Designing a minibinder against LolD

How can a small protein grip a surface that is part oily and part charged? This site on LolD, the ATP-binding protein of the lipoprotein-releasing system, mixes hydrocarbon side chains with acids, bases and loop backbone. Covering the oily parts is generally favorable, but polar groups stripped of water need new partners.

Target sequence: MQSQVLLEGVSKGFLDGDRPHRVLENLSLEIKPGETVALTGPSGSGKSTLLNLIAGFEHPDQGRILLAGQDSSRWQDKQWSAFRRRHLGVVFQQFNLLTPLNVRDNILFPLSLLGEGWQAWCNHLVQALGLTPLLNREVESLSGGQQQRVAIARALAHKPELLLADEPTGNLDAAAGDEVMQLLCSLAADAGSAILMVTHSETAAAYMQRRWHLQQGGIHE

Starting binder, 66 residues: MLSNKEKVEILEEIVEEHIDNPALKYEFIDVLRDIYDDPDSEENIYRLSVLMKYLKKILEEQEKKK

Backbone model:
């Protein structure tokens, strides 16, 4: 069975002013299909950089990244865009909802990019997330917890094989965060999605099957 | 008068220059590149209008913070 995500010897650095700063060093890891993983580590350890590399927002300096068995080393912008459109869902601490669109149209948007319309699965998502009475609302009129639920519905609307979550409860109180985590995990499982979640929350991390700690450019389980 | 392809090219350039958040940047870029391949279809004209409104709102909010 192919890995959902495989990193082989990945290094990544940046310039901090005029000085090089290595964030990831010879990193290897594997996420299997349907597997859920929490990634923890100190501030500045490279957690967001790892998510950005897997999403194709950044590219490794060394090593390679395989996504569903395909080597992404020579992918151009079109291959990355196709991967993100079909196979990837992303949930952010900051939500990043399309503010000109209401709730329904935010959720529909990834499907529209695939030439598809609203489906029974979308009804399941909005019902499970408590969004049914809010479908015609402007997304900016919603609470943070409600906006995150819209972001989850949008991220899962096209049933991606991989869900990346960057501090998905970071802007939520403990009770709202717990509810969001329960729903995220349940609905991702229903979609068949693997999860890689970056978090500093012990309670959020406890929802994942595995936990990795990123330190000194490497991962420890 | 600018063609829809030319509008897409200009919008991509604006996004590249003014949007620093990588996830937000690629949200625009991925859709703009998809529109570029068939820019005069009804669905892509609609998508282009949505992206133009969204970008305008983002840029206006950036100006208010300055």

Nothing here was tested at the bench; all structures and effects on binding are computed. Each design makes one mutation in the binder and is compared with the running best, initially the starting sequence.

1. Q: Is Y26->L predicted to strengthen, weaken or preserve binding? A: It weakens it greatly, by this estimate. Y26, in the binder's second helix, rests against target F57 and R84, whereas the leucine design cannot be placed reliably on the target. A broad aromatic ring probably suits these flat side chains better than a short, branched one. Y26 stays.

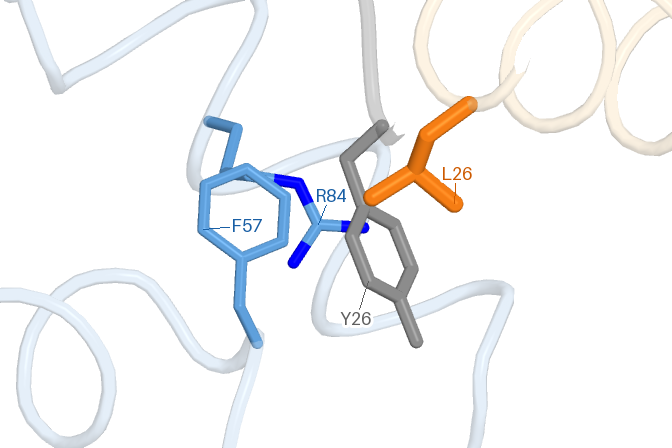
Y26->L beside target F57 and R84, with the old side chain gray, the new one orange and target residues blue. Each close-up shows one of several predicted models, with close polar atoms joined by dashes; the discussion ignores those that don't recur across predictions.

2. Q: Would dropping K56->E from the panel mean missing a better predicted binder? A: Yes, it is predicted to bind far better. Neither side chain at this third-helix position keeps contact with the target, but binder Y54 gains a backbone hydrogen bond to target N96 and leans against L97. The charge reversal may act indirectly, through overall electrostatics or the seating of the helix. This becomes the running best.

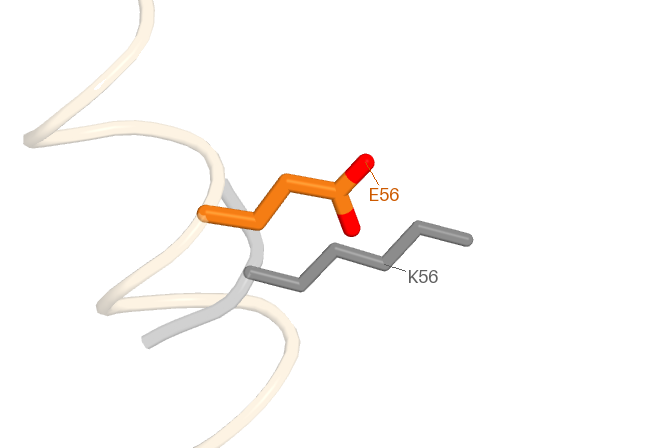
K56->E, with no target residue near enough to draw.

3. Q: True or false: M52->Q would cost some predicted binding. A: True, the model expects a loss. Position 52, also in the third helix, has no lasting target contact before or after, so the interface offers no explanation. Methionine may support the binder's own fold better than polar glutamine does. M52 stays.

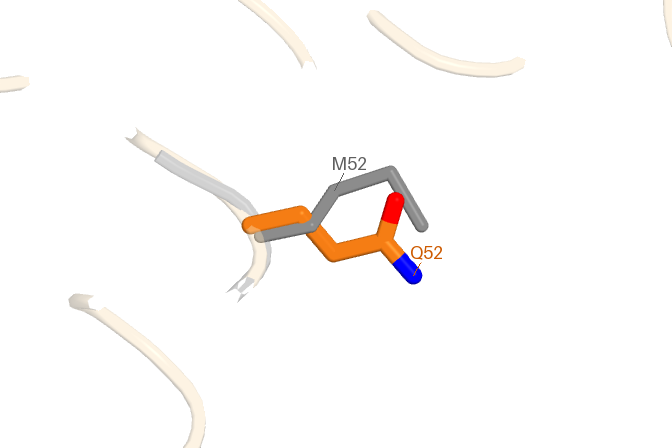
M52->Q, with no target residue in drawing range.

4. Q: Is the R33->Y version a better predicted binder than the running best? A: No, it is a poorer one. From the second helix, R33 lies against target D77 and forms a salt bridge with it. Tyrosine meets target K78 instead, which apparently does not repay the lost charge pair. R33 is kept.

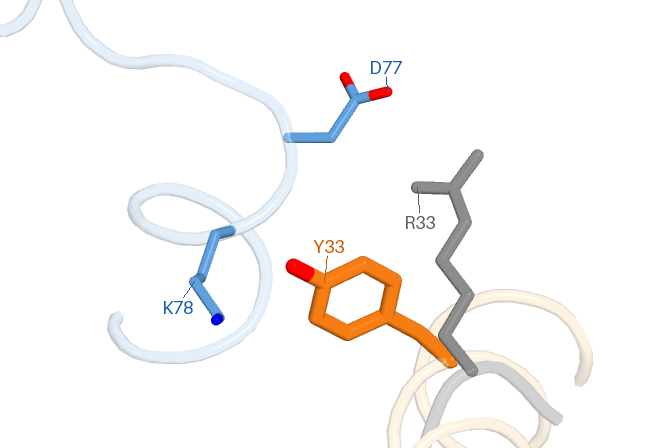
R33->Y near target D77 and K78.

5. Q: What is the best estimate of how L24->M affects binding? A: It is expected to weaken it sharply. Both side chains, in the second helix, only graze target N96. Elsewhere, binder Y46 gains contact with target L101, and binder R47 with target S112, so added contacts need not mean improvement. The cause is unclear, though leucine's shape may help position the helices. L24 stays.

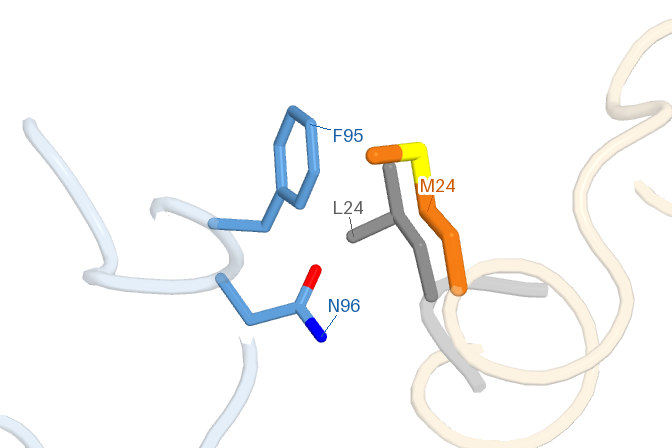
L24->M near target F95 and N96.

6. Q: Would leaving out N21->E mean overlooking a stronger predicted binder? A: Yes, the model favors it. N21, in the loop before the second helix, has no persistent target contact, and glutamate merely brushes target N96. That hardly explains the gain; an acid near the start of a helix may help stabilize it. E21 joins E56 in the running best.

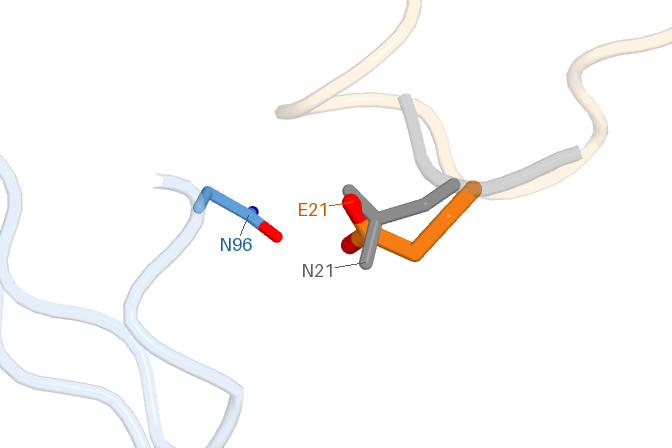
N21->E beside target N96.

7. Q: True or false: D34->Q would reduce computed binding. A: True, it declines. D34, in the second helix, forms a salt bridge with target R85. Glutamine hydrogen-bonds to R85 and to the backbone of target L113, and also nestles against L113. These neutral contacts seem to be worth less than the charge pair. D34 stays.

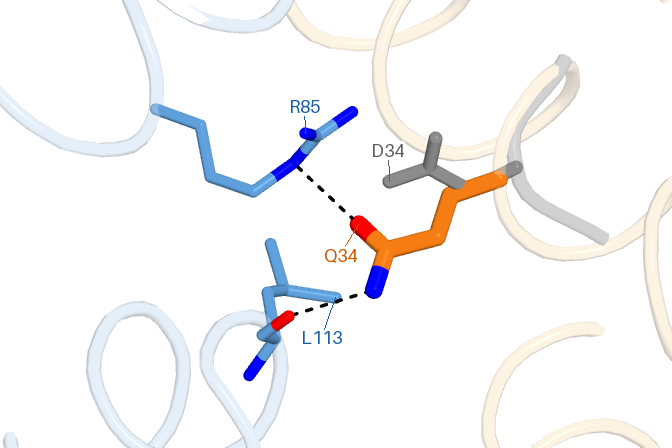
D34->Q with target R85 and L113.

8. Q: Does the A23->N version outdo the running best in the model? A: No, it is a far poorer predicted binder. A23, early in the second helix, tucks against target F57 and F92; with asparagine, no dependable bound arrangement emerges. A larger, polar side chain probably fits badly against these rings. A23 is retained.

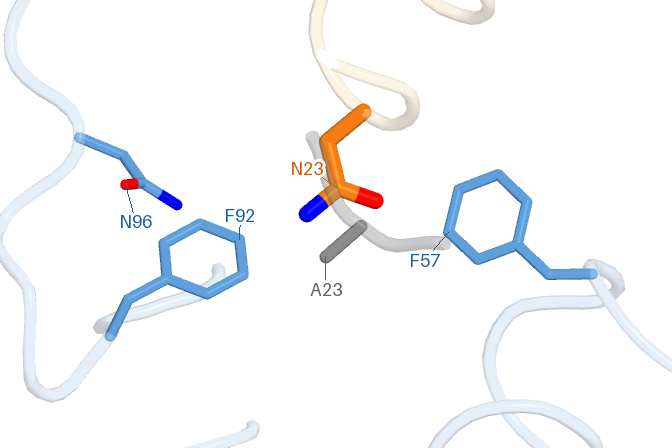
A23->N among target F57, F92 and N96.

9. Q: Should Y54->G strengthen, weaken or preserve predicted binding? A: It weakens it severely, by this estimate. From the third helix, Y54 hydrogen-bonds to the backbone of target N96 and L97 and lies against L97, L98 and P100. Glycine keeps only a faint touch on P100. Binder D34 also loses its salt bridge to target R85, and binder R47 its hydrogen bond to the target's S112 backbone, suggesting that tyrosine steadies the wider interface. Y54 stays.

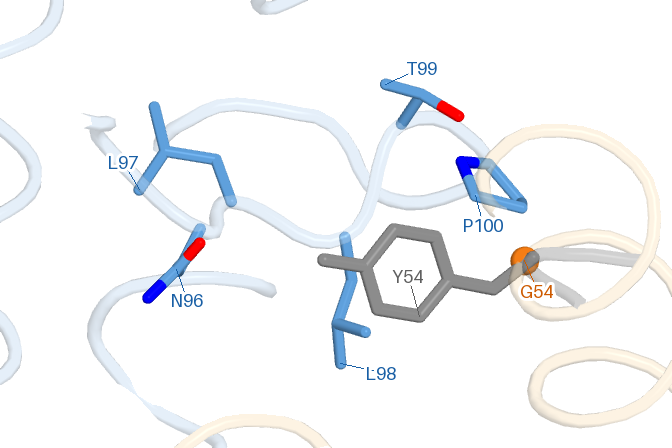
Y54->G beside the target loop from N96 to P100.

10. Q: Would skipping L24->I mean missing a better binder in the model? A: No, predicted binding falls steeply. In the running best, L24 now sits against target N96, and so does isoleucine, so the contacts do not account for the drop. Together with the methionine result, this suggests that leucine's particular shape matters beyond its oiliness. L24 remains.

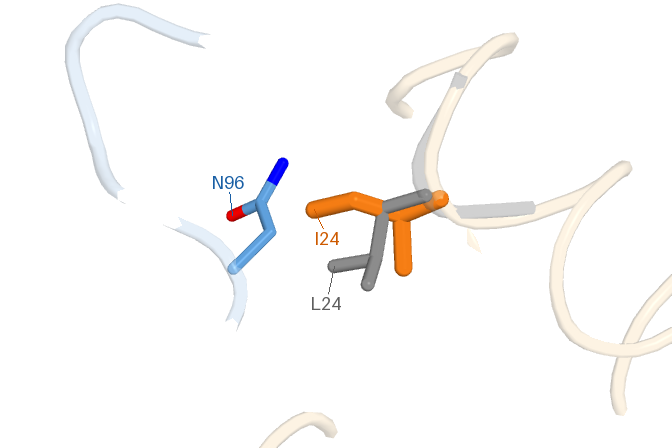
L24->I next to target N96.

11. Q: True or false: Y54->Q would give up some predicted binding. A: True, and the expected loss is large. The model finds no trustworthy placement for this design. Glutamine can form hydrogen bonds, but presumably cannot reach the target's N96 and L97 backbone while covering L98 and P100 as tyrosine does. Y54 is kept.

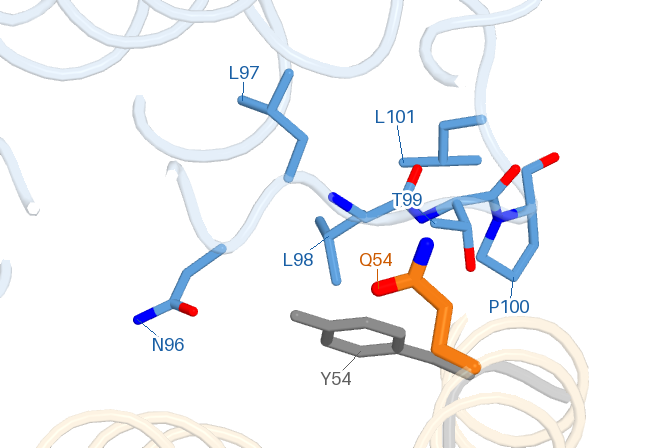
Y54->Q, laid onto the earlier design's pose, with target residues N96 to L101.

12. Q: Is the Y54->R version expected to bind better than the running best? A: No, far worse. Tyrosine's hold on the target loop again gives way to an uncertain complex. Arginine offers length and hydrogen-bond donors, but brings a charge to a largely oily patch. All three replacements suggest a need for a ring with a polar tip. Y54 stays.

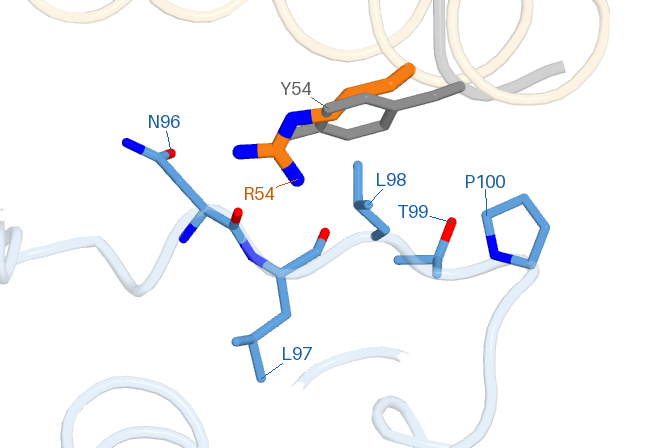
Y54->R near target residues N96 to P100.

13. Q: By the model's estimate, does D34->W strengthen, weaken or preserve binding? A: It roughly preserves it. Tryptophan trades the salt bridge for close contact with target R85 and L113. Binder Y46 and R47 gain contacts with target L101 and F109 respectively, while binder V31 loses target L113. The broad ring may make up for the missing charge where glutamine could not. With no clear gain, D34 stays.

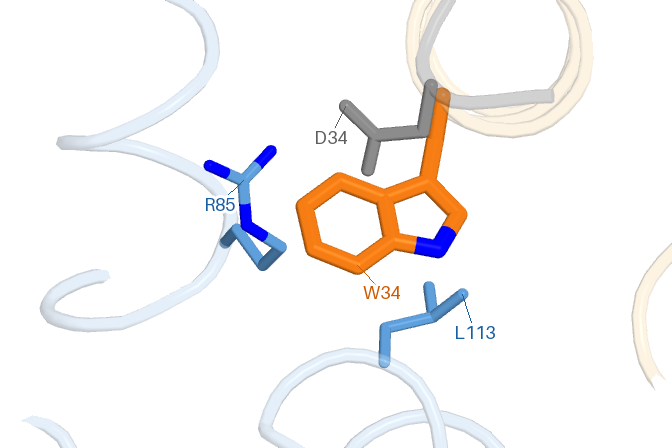
D34->W with target R85 and L113.

14. Q: Would omitting E27->F mean passing over a better predicted binder? A: Yes, computed binding improves. E27, in the second helix, forms a salt bridge with target R154, whereas phenylalanine settles against target L98 and F109. Covering that hydrophobic patch appears to be worth more than this particular charge pair. F27 joins E21 and E56 in the running best.

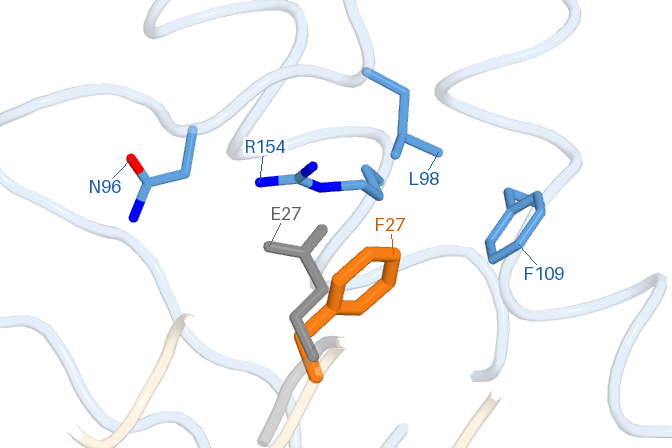
E27->F among target N96, L98, F109 and R154.

15. Q: True or false: K53->L would cost some modelled binding. A: False, it stays about the same. Both side chains reach from the third helix to target P100. Lysine's hydrocarbon stem probably does the same job as leucine, with its charge adding little. K53 is carried forward.

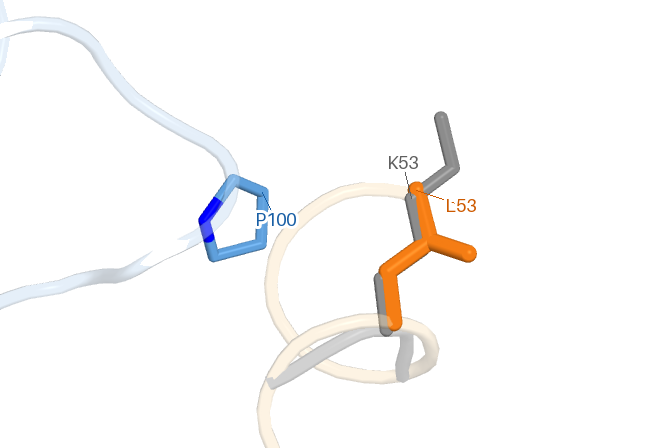
K53->L beside target P100.

16. Q: Does the D30->S version beat the running best as a predicted binder? A: No, it is much poorer. D30, midway along the second helix, touches and hydrogen-bonds to target S81 and forms a salt bridge with R84. Serine manages only a hydrogen bond to R84. Binder D34 and R47 gain contacts with target R85 and S112 respectively, but binder P22 and A23 leave target F57, and P22 also leaves target N52. Aspartate therefore seems to hold the helix in position. D30 stays.

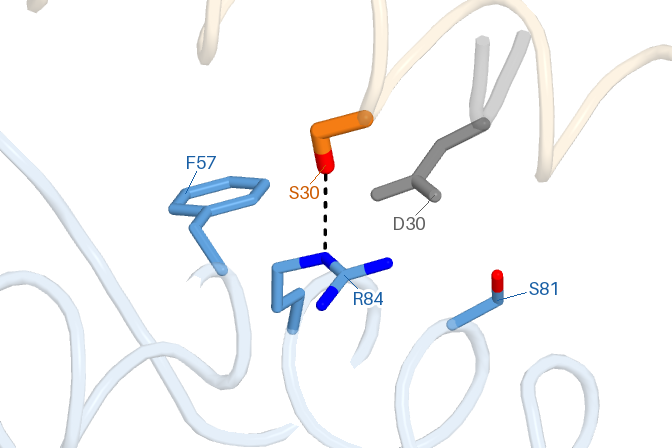
D30->S with target F57, S81 and R84.

17. Q: Is F27->I estimated to strengthen, weaken or preserve binding? A: It weakens it greatly, in the model. Isoleucine meets target F92 instead of L98 and F109, and binder R47 loses its hydrogen bond to the target's S112 backbone. Hydrophobicity alone seems insufficient; the ring's reach and flat face probably matter. F27 is kept.

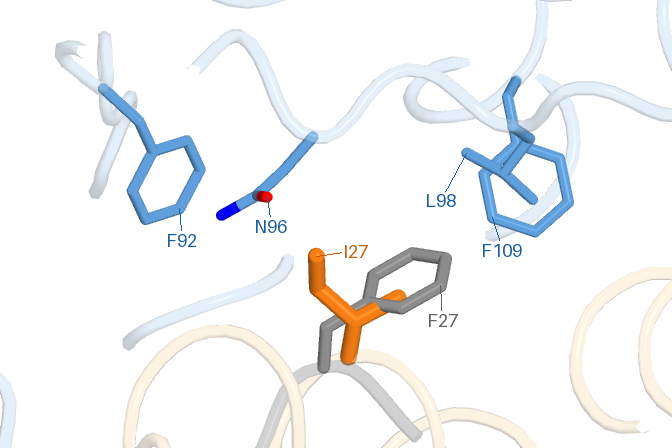
F27->I among target F92, N96, L98 and F109.

The best design overall is N21->E + E27->F + K56->E. It is predicted to bind far better than the starting binder, and its interface is modelled with confidence.

Final sequence: MLSNKEKVEILEEIVEEHIDEPALKYFFIDVLRDIYDDPDSEENIYRLSVLMKYLEKILEEQEKKK

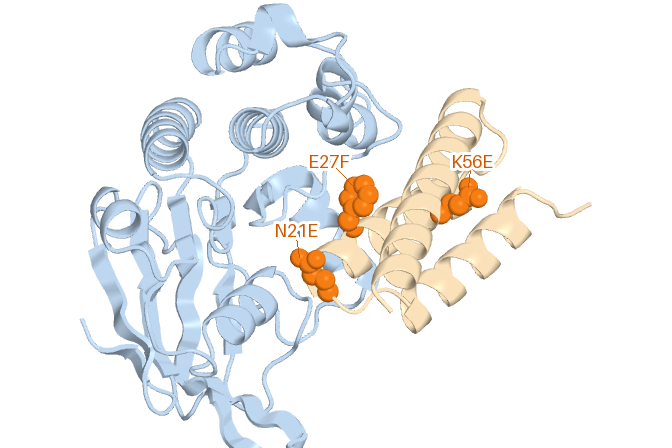
The final complex, with the target pale blue, the binder pale orange and the side chains that differ from the start as orange spheres.

What does this target want from a binder? The predictions favor three aromatic anchors: Y26 against target F57 and R84, F27 against target L98 and F109, and Y54 along the target loop from N96 to P100. They also favor a small residue at binder position 23, leucine at 24, aspartate at 30 facing target S81 and R84, and arginine at 33 facing target D77. Position 34 accepts aspartate or tryptophan, and 53 accepts lysine or leucine. At the edge of the interface or away from it, glutamates at 21 and 56 and methionine at 52 are preferred, for less certain reasons.

The changes to avoid, by these predictions, are replacing the anchor rings with nonaromatic side chains, putting a larger polar residue at 23, and giving up the salt bridges at 30 or 33. Glutamine at 34 is also disfavored, and even similar hydrophobic residues are poor substitutes for L24.